# Reading a minibinder's interface with a TetR/AcrR regulator

The binder covers a mostly helical patch of nonpolar side chains, interspersed with arginines and histidines, on a Streptomyces TetR/AcrR family transcriptional regulator C-terminal domain-containing protein.

Target: MLSVARALRRRLRDHPHLVALVHERGLTDRMFLPAQRVLAREAHAAGLRGERAAEFVRAVQFQVVGHVLVERNRERAPAQHPAQEELRDAVSAGDDPALARALARPVDTERLFTTAVGALVRALLAPREEHPGADGRPGSR

Starting 78-residue binder: DEFAELLARAKSIEYRAEEFVSSSASDGDKDRLLDEIVDVFQARMEAAFENPDPDDELDEAFREMDELFAKLFGGAEN

All structures and binding effects here are computed estimates, untested by experiment. Each variant edits the binder and is compared with the baseline, the best design so far.

## Variant 1

Problem: D31 forms a salt bridge with target R25, L34 packs against target R25 and L27, and V38 against target R30. How does D31Q+L34Y+V38M compare with the baseline in predicted affinity?

Solution: It outperforms the baseline and replaces it. Q31 has no steady contact, Y34 lies against target R25, and M38 reaches target L27, R30 and M31. Methionine's longer nonpolar chain may help, though no edit is isolated.

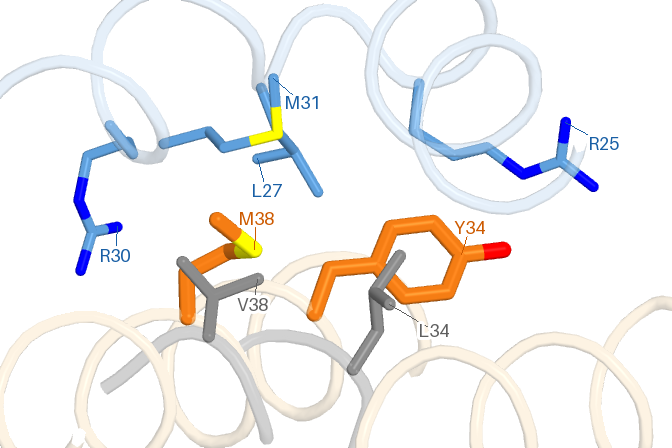
L34Y+V38M near target R25, L27, R30 and M31, with old side chains gray, new ones orange and target residues blue. The close-ups each come from a single predicted structure, whose polar contacts are dashed; the description keeps to bonds found in a majority of the models.

## Variant 2

Problem: Loop residue E77 has no steady target contact. How does E77L look for predicted binding?

Solution: Poor; it deteriorates. L77 makes no steady contact either, so the contacts leave this unexplained.

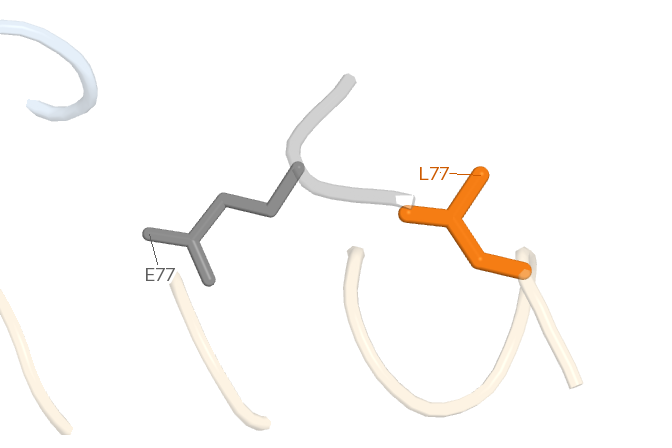
E77L, with no target residue close enough to draw.

## Variant 3

Problem: D59 pairs with target R11, M65 touches target L18, and F73 target L21 and R25. Does D59W+M65Y+F73Q reduce predicted binding?

Solution: Yes, sharply, and no reliable complex emerges. Losing a salt bridge and changing two nonpolar contacts could each contribute.

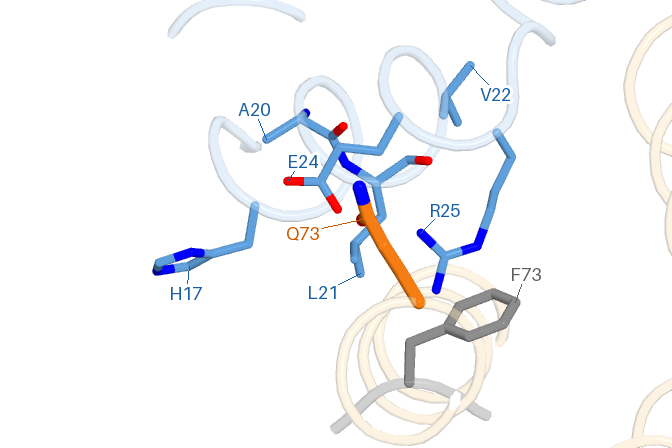
F73Q near target L21, V22 and R25.

## Variant 4

Problem: F41, in helix 2, rests against target L18 and M31. Is F41Y bad news for predicted binding?

Solution: Yes, it's bad news. Y41 holds no steady contact, probably because its hydroxyl suits these nonpolar neighbors poorly.

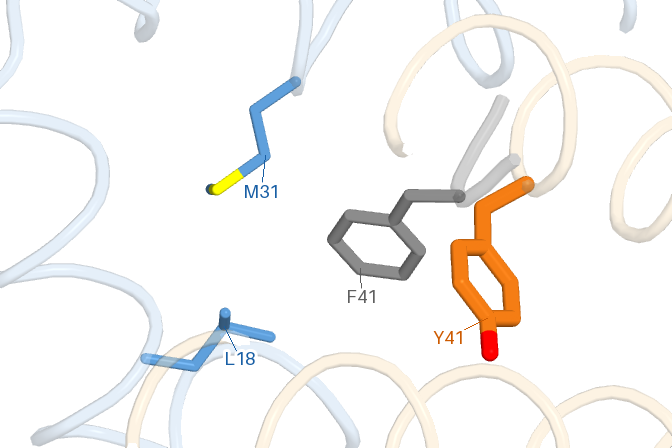
F41Y near target L18 and M31.

## Variant 5

Problem: D55 grips target R11 through a salt bridge, packing and a backbone hydrogen bond. R63 grazes target H15, and A70 target L21. Would D55Q+R63E+A70V disrupt modeled binding?

Solution: Yes, severely. Q55 hydrogen-bonds to target R11, E63 packs against target H15, and V70 has no steady partner. The lost charge pair is a plausible cause, but the edits are not separated.

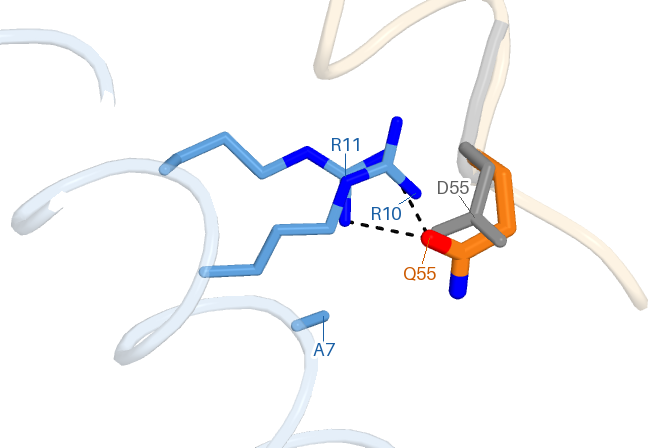
D55Q near target A7, R10 and R11.

## Variant 6

Problem: D55, in helix 3, pairs with target R11. Choose one label for the predicted effect of D55W: beneficial, detrimental, or neutral.

Solution: Detrimental, strongly so, with the binder's placement uncertain. Tryptophan is bulky and uncharged, which likely makes it a poor substitute for an acid beside arginine.

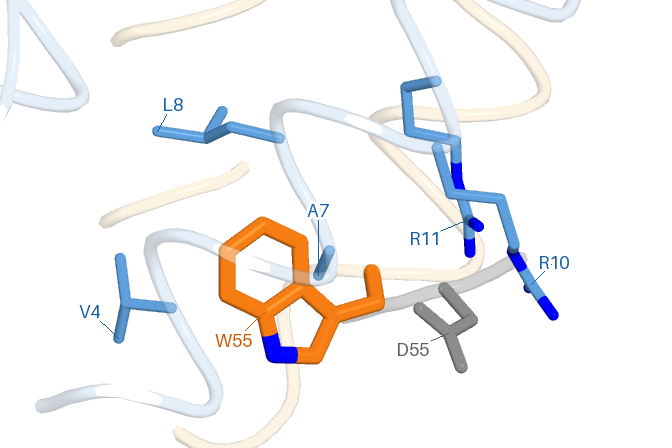
D55W near target A7, L8 and R11.

## Variant 7

Problem: D35 and D55 form salt bridges with target R30 and R11, respectively. How does D35R+D55Q compare with the baseline in expected affinity?

Solution: It falls short. R35 only brushes target R30, a like charge, while Q55 hydrogen-bonds to target R11. Every replacement of D55 accompanies a decline, suggesting its charge matters.

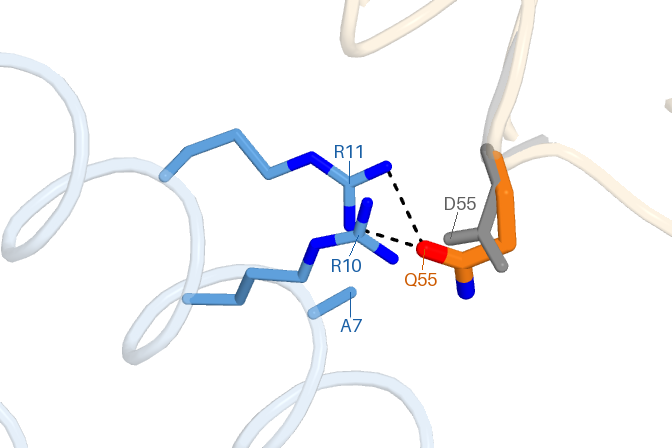
D55Q beside target A7, R10 and R11.

## Variant 8

Problem: F62 packs against target R11, H15 and L18. D66 hydrogen-bonds to target H15 and touches target L18. How does F62Y+D66S look for predicted binding?

Solution: Very poor, with no dependable binding geometry. The added hydroxyl may fit badly, or serine may be too short to reach the histidine.

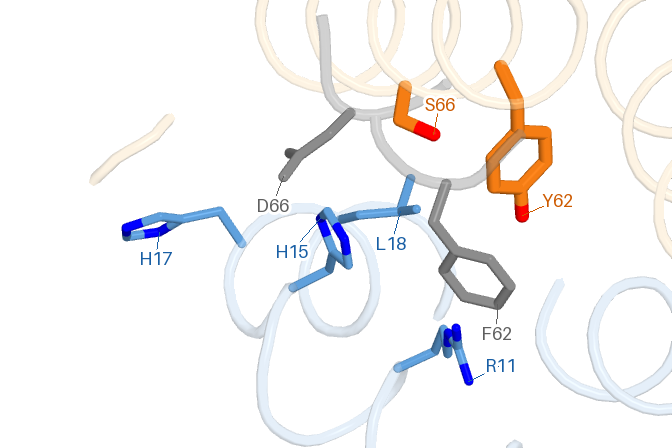
F62Y+D66S near target R11, H15 and L18.

## Variant 9

Problem: F69, in helix 3, contacts target L18, L21, V22 and L27. Does F69Q reduce predicted binding?

Solution: No, it increases it, and this becomes the baseline. Q69 still touches target L18 and L21. Binder D27 gains a salt bridge and Q31 gains hydrogen bonds with target R25, although D35 loses its bridge to target R30. The slimmer side chain may let helix 2 settle toward target R25.

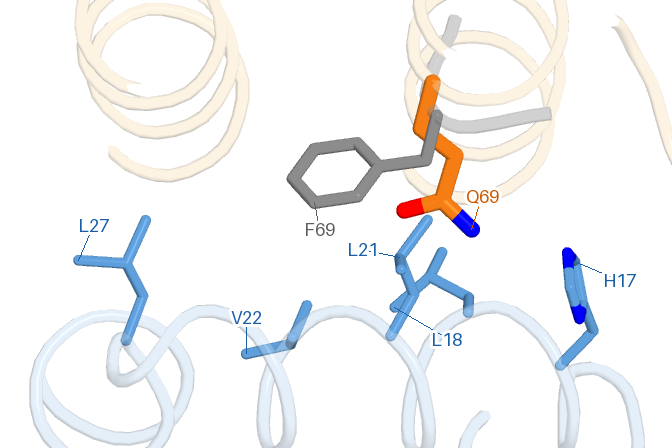
F69Q near target L18, L21, V22 and L27.

## Variant 10

Problem: F62 now sits against target R11, H15 and M31. Is F62W bad news for modeled binding?

Solution: Yes, very bad news; no trustworthy complex forms. The larger double ring probably overfills the space phenylalanine occupies.

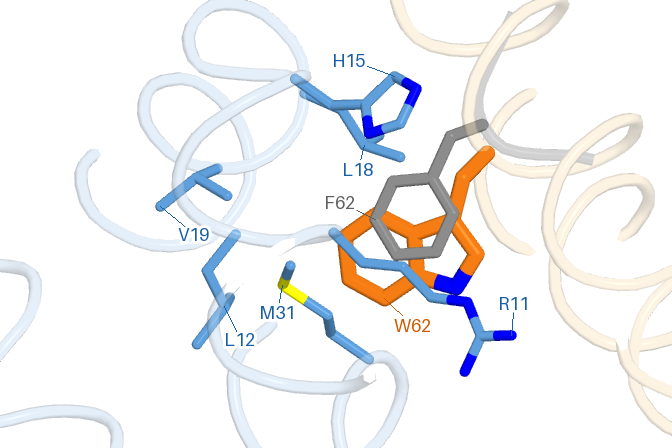
F62W near target R11, H15, L18 and M31.

## Variant 11

Problem: Q31 hydrogen-bonds to target R25, E46 pairs with target R37 and touches target P34, and Q69 contacts target L18 and L21. Would Q31R+E46Y+Q69A disrupt predicted binding?

Solution: Yes, it is disrupted. R31 brings positive charge near target R25, whose bridge to binder D27 disappears. Y46 merely packs against target R37, and A69 touches target H17. Poorer charge matching is a likely contributor.

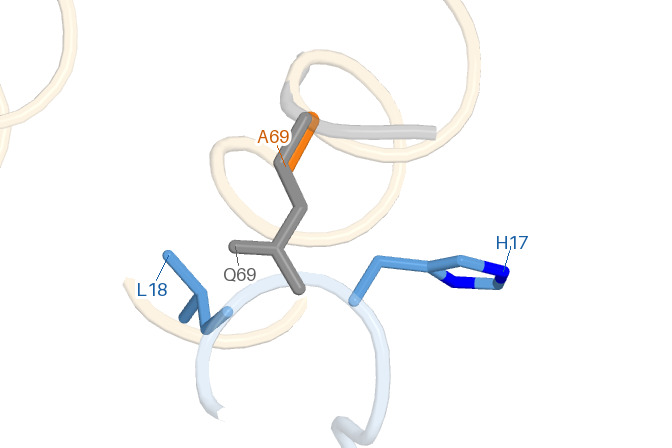
Q69A near target H17 and L18.

## Variant 12

Problem: F49, in helix 2, nestles among target V4, P34, A35 and V38. Is F49Y predicted to be beneficial, detrimental, or neutral?

Solution: Strongly detrimental, leaving the docking uncertain. This nonpolar patch probably offers neither room nor a partner for a hydroxyl.

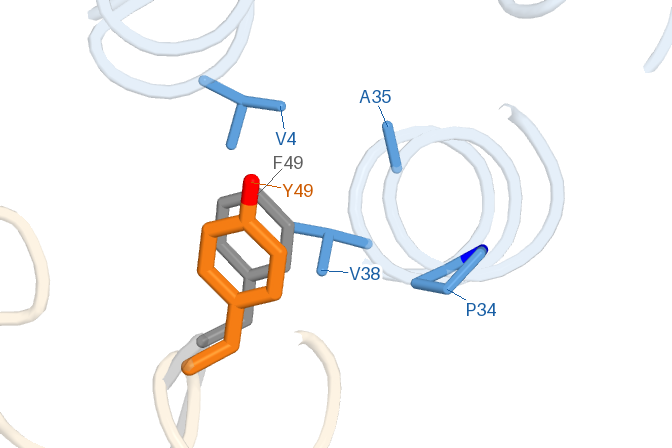
F49Y near target V4, P34, A35 and V38.

## Variant 13

Problem: D35 skims target L27 and R30, L58 packs against target R11, and D66 hydrogen-bonds to target H15 and touches target L18. How does D35I+L58K+D66T compare in predicted affinity?

Solution: It falls far short of the baseline, without a credible placement. Lysine may repel target R11, and threonine may lose the histidine bond.

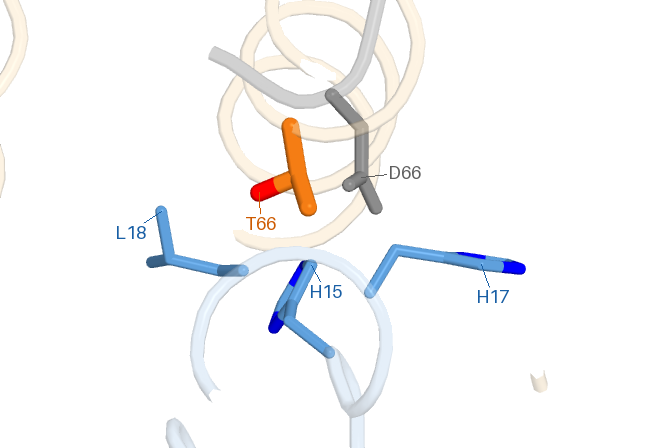
D66T near target H15, H17 and L18.

## Variant 14

Problem: D35 lightly touches target L27 and R30, while V40 has no steady contact. How does D35E+V40L look for predicted binding?

Solution: Promising: it improves, and both edits join the baseline. E35 packs against target L27, while L40 has no steady contact. Extra reach may help, as may both new residues' greater preference for helices; their shares are unknown.

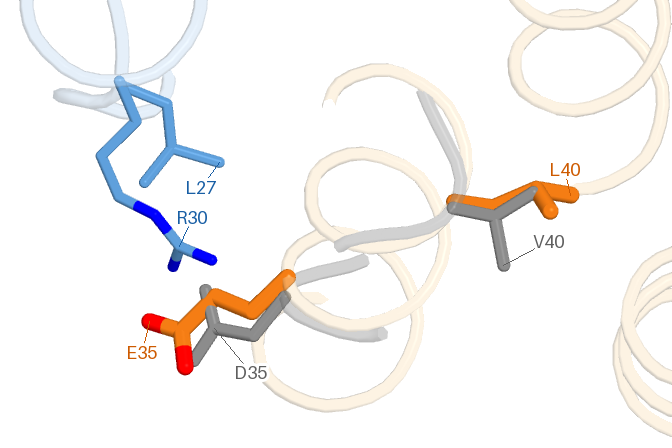
D35E+V40L with target L27 and R30.

## Variant 15

Problem: D66 hydrogen-bonds to target H15, and terminal N78 has no steady contact. Does D66N+N78D reduce expected binding?

Solution: Yes, greatly, and the complex cannot be modeled reliably. Asparagine keeps aspartate's size, so the acidic group may matter, though N78D could contribute.

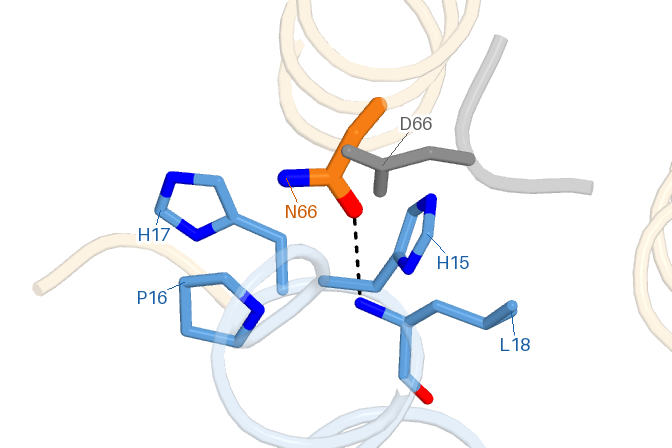
D66N near target H15, H17 and L18.

## Variant 16

Problem: M45 touches target P34, F62 contacts target R11, H15, L18 and M31, and A76 grazes target H17. Is M45Q+F62W+A76P bad news for predicted binding?

Solution: Yes, very bad news, with no convincing arrangement. F62W alone did similar damage earlier, so it may suffice here.

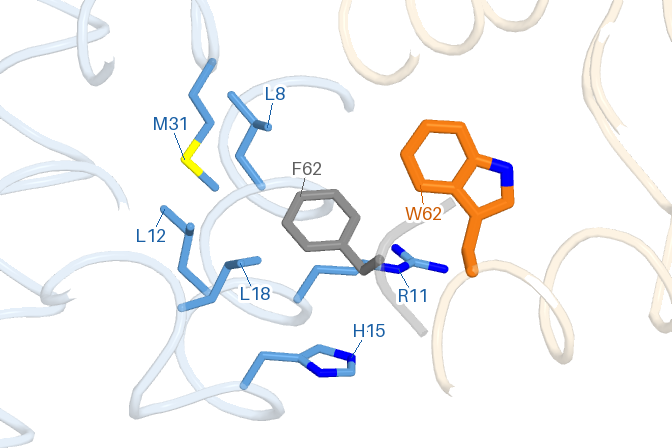
F62W among target R11, H15, L18 and M31.

## Variant 17

Problem: Q42 hydrogen-bonds to the backbone of target R30 and, like M45, touches target P34. F62 contacts target R11, H15, L18 and M31. Would Q42V+M45Q+F62W disrupt modeled binding?

Solution: Yes, badly, and the binder shifts. V42 keeps only target P34, Q45 adds hydrogen bonds to the backbone of target M31 and A35, and W62 retains only target H15. Binder D27 loses its bridge to target R25. Tryptophan's bulk is again a suspect.

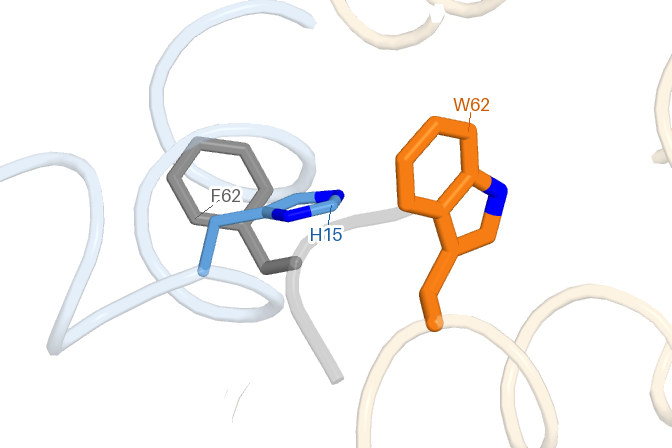
F62W beside target H15.

## Variant 18

Problem: E46 pairs with target R37, F49 packs against target V4, P34, A35 and V38, and Q69 against target L18 and L21. Which label fits the prediction for E46V+F49L+Q69L: beneficial, detrimental, or neutral?

Solution: Heavily detrimental, with no well-defined complex. Removing the acid, shrinking the aromatic contact and losing the amide could each be responsible.

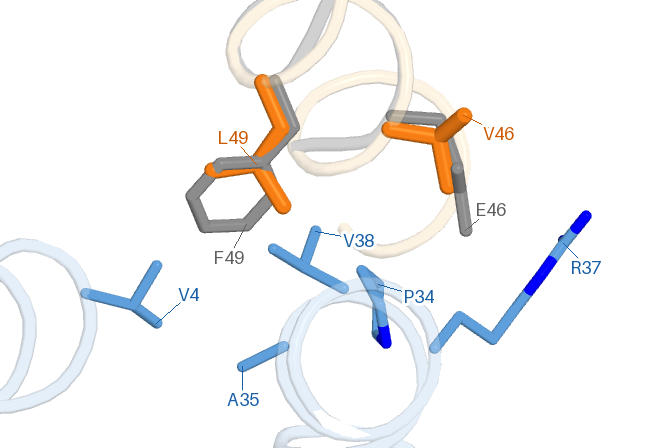
E46V+F49L near target V4, P34, R37 and V38.

## What this target wants

The best design carries D31Q+L34Y+D35E+V38M+V40L+F69Q. It has a confidently modeled interface and is predicted to bind far better than the start.

Final binder: DEFAELLARAKSIEYRAEEFVSSSASDGDKQRLYEEIMDLFQARMEAAFENPDPDDELDEAFREMDELQAKLFGGAEN

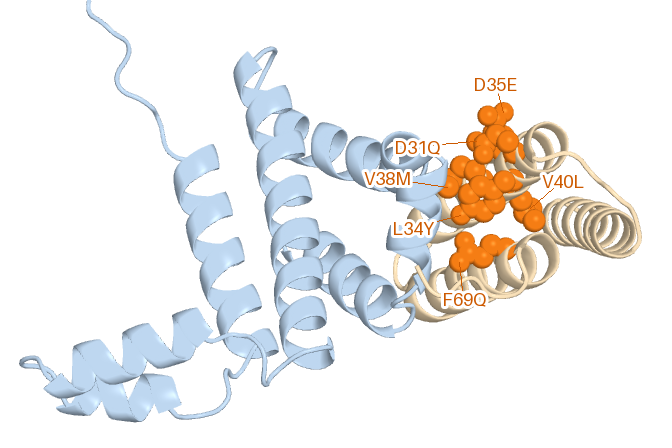
The final complex, with the target pale blue, the binder pale orange and changed side chains as orange spheres.

The predictions favor a nonpolar center ringed by polar partners for the target's arginines. Phenylalanine suits binder positions 41, 49 and 62, facing target M31, the V4/P34/A35/V38 patch, and R11/H15/L18/M31, respectively. Binder Y34, M38, M45, M65 and F73 extend the packing, though none is tested alone.

Around this center, the models favor binder acids: D55 and D59 at target R11, D27 at target R25, D39 at target R30, E46 at target R37, and D66 at target H15. Binder Q31 and Q42 supply hydrogen bonds, E35 rests on target L27, and glutamine outperforms phenylalanine at binder position 69.

The clearest predicted changes to avoid are tyrosine at binder positions 41 and 49, tryptophan at 55 and 62, and leucine at 77. Combined edits also argue against removing interface acids or placing positive charges beside the target's arginines.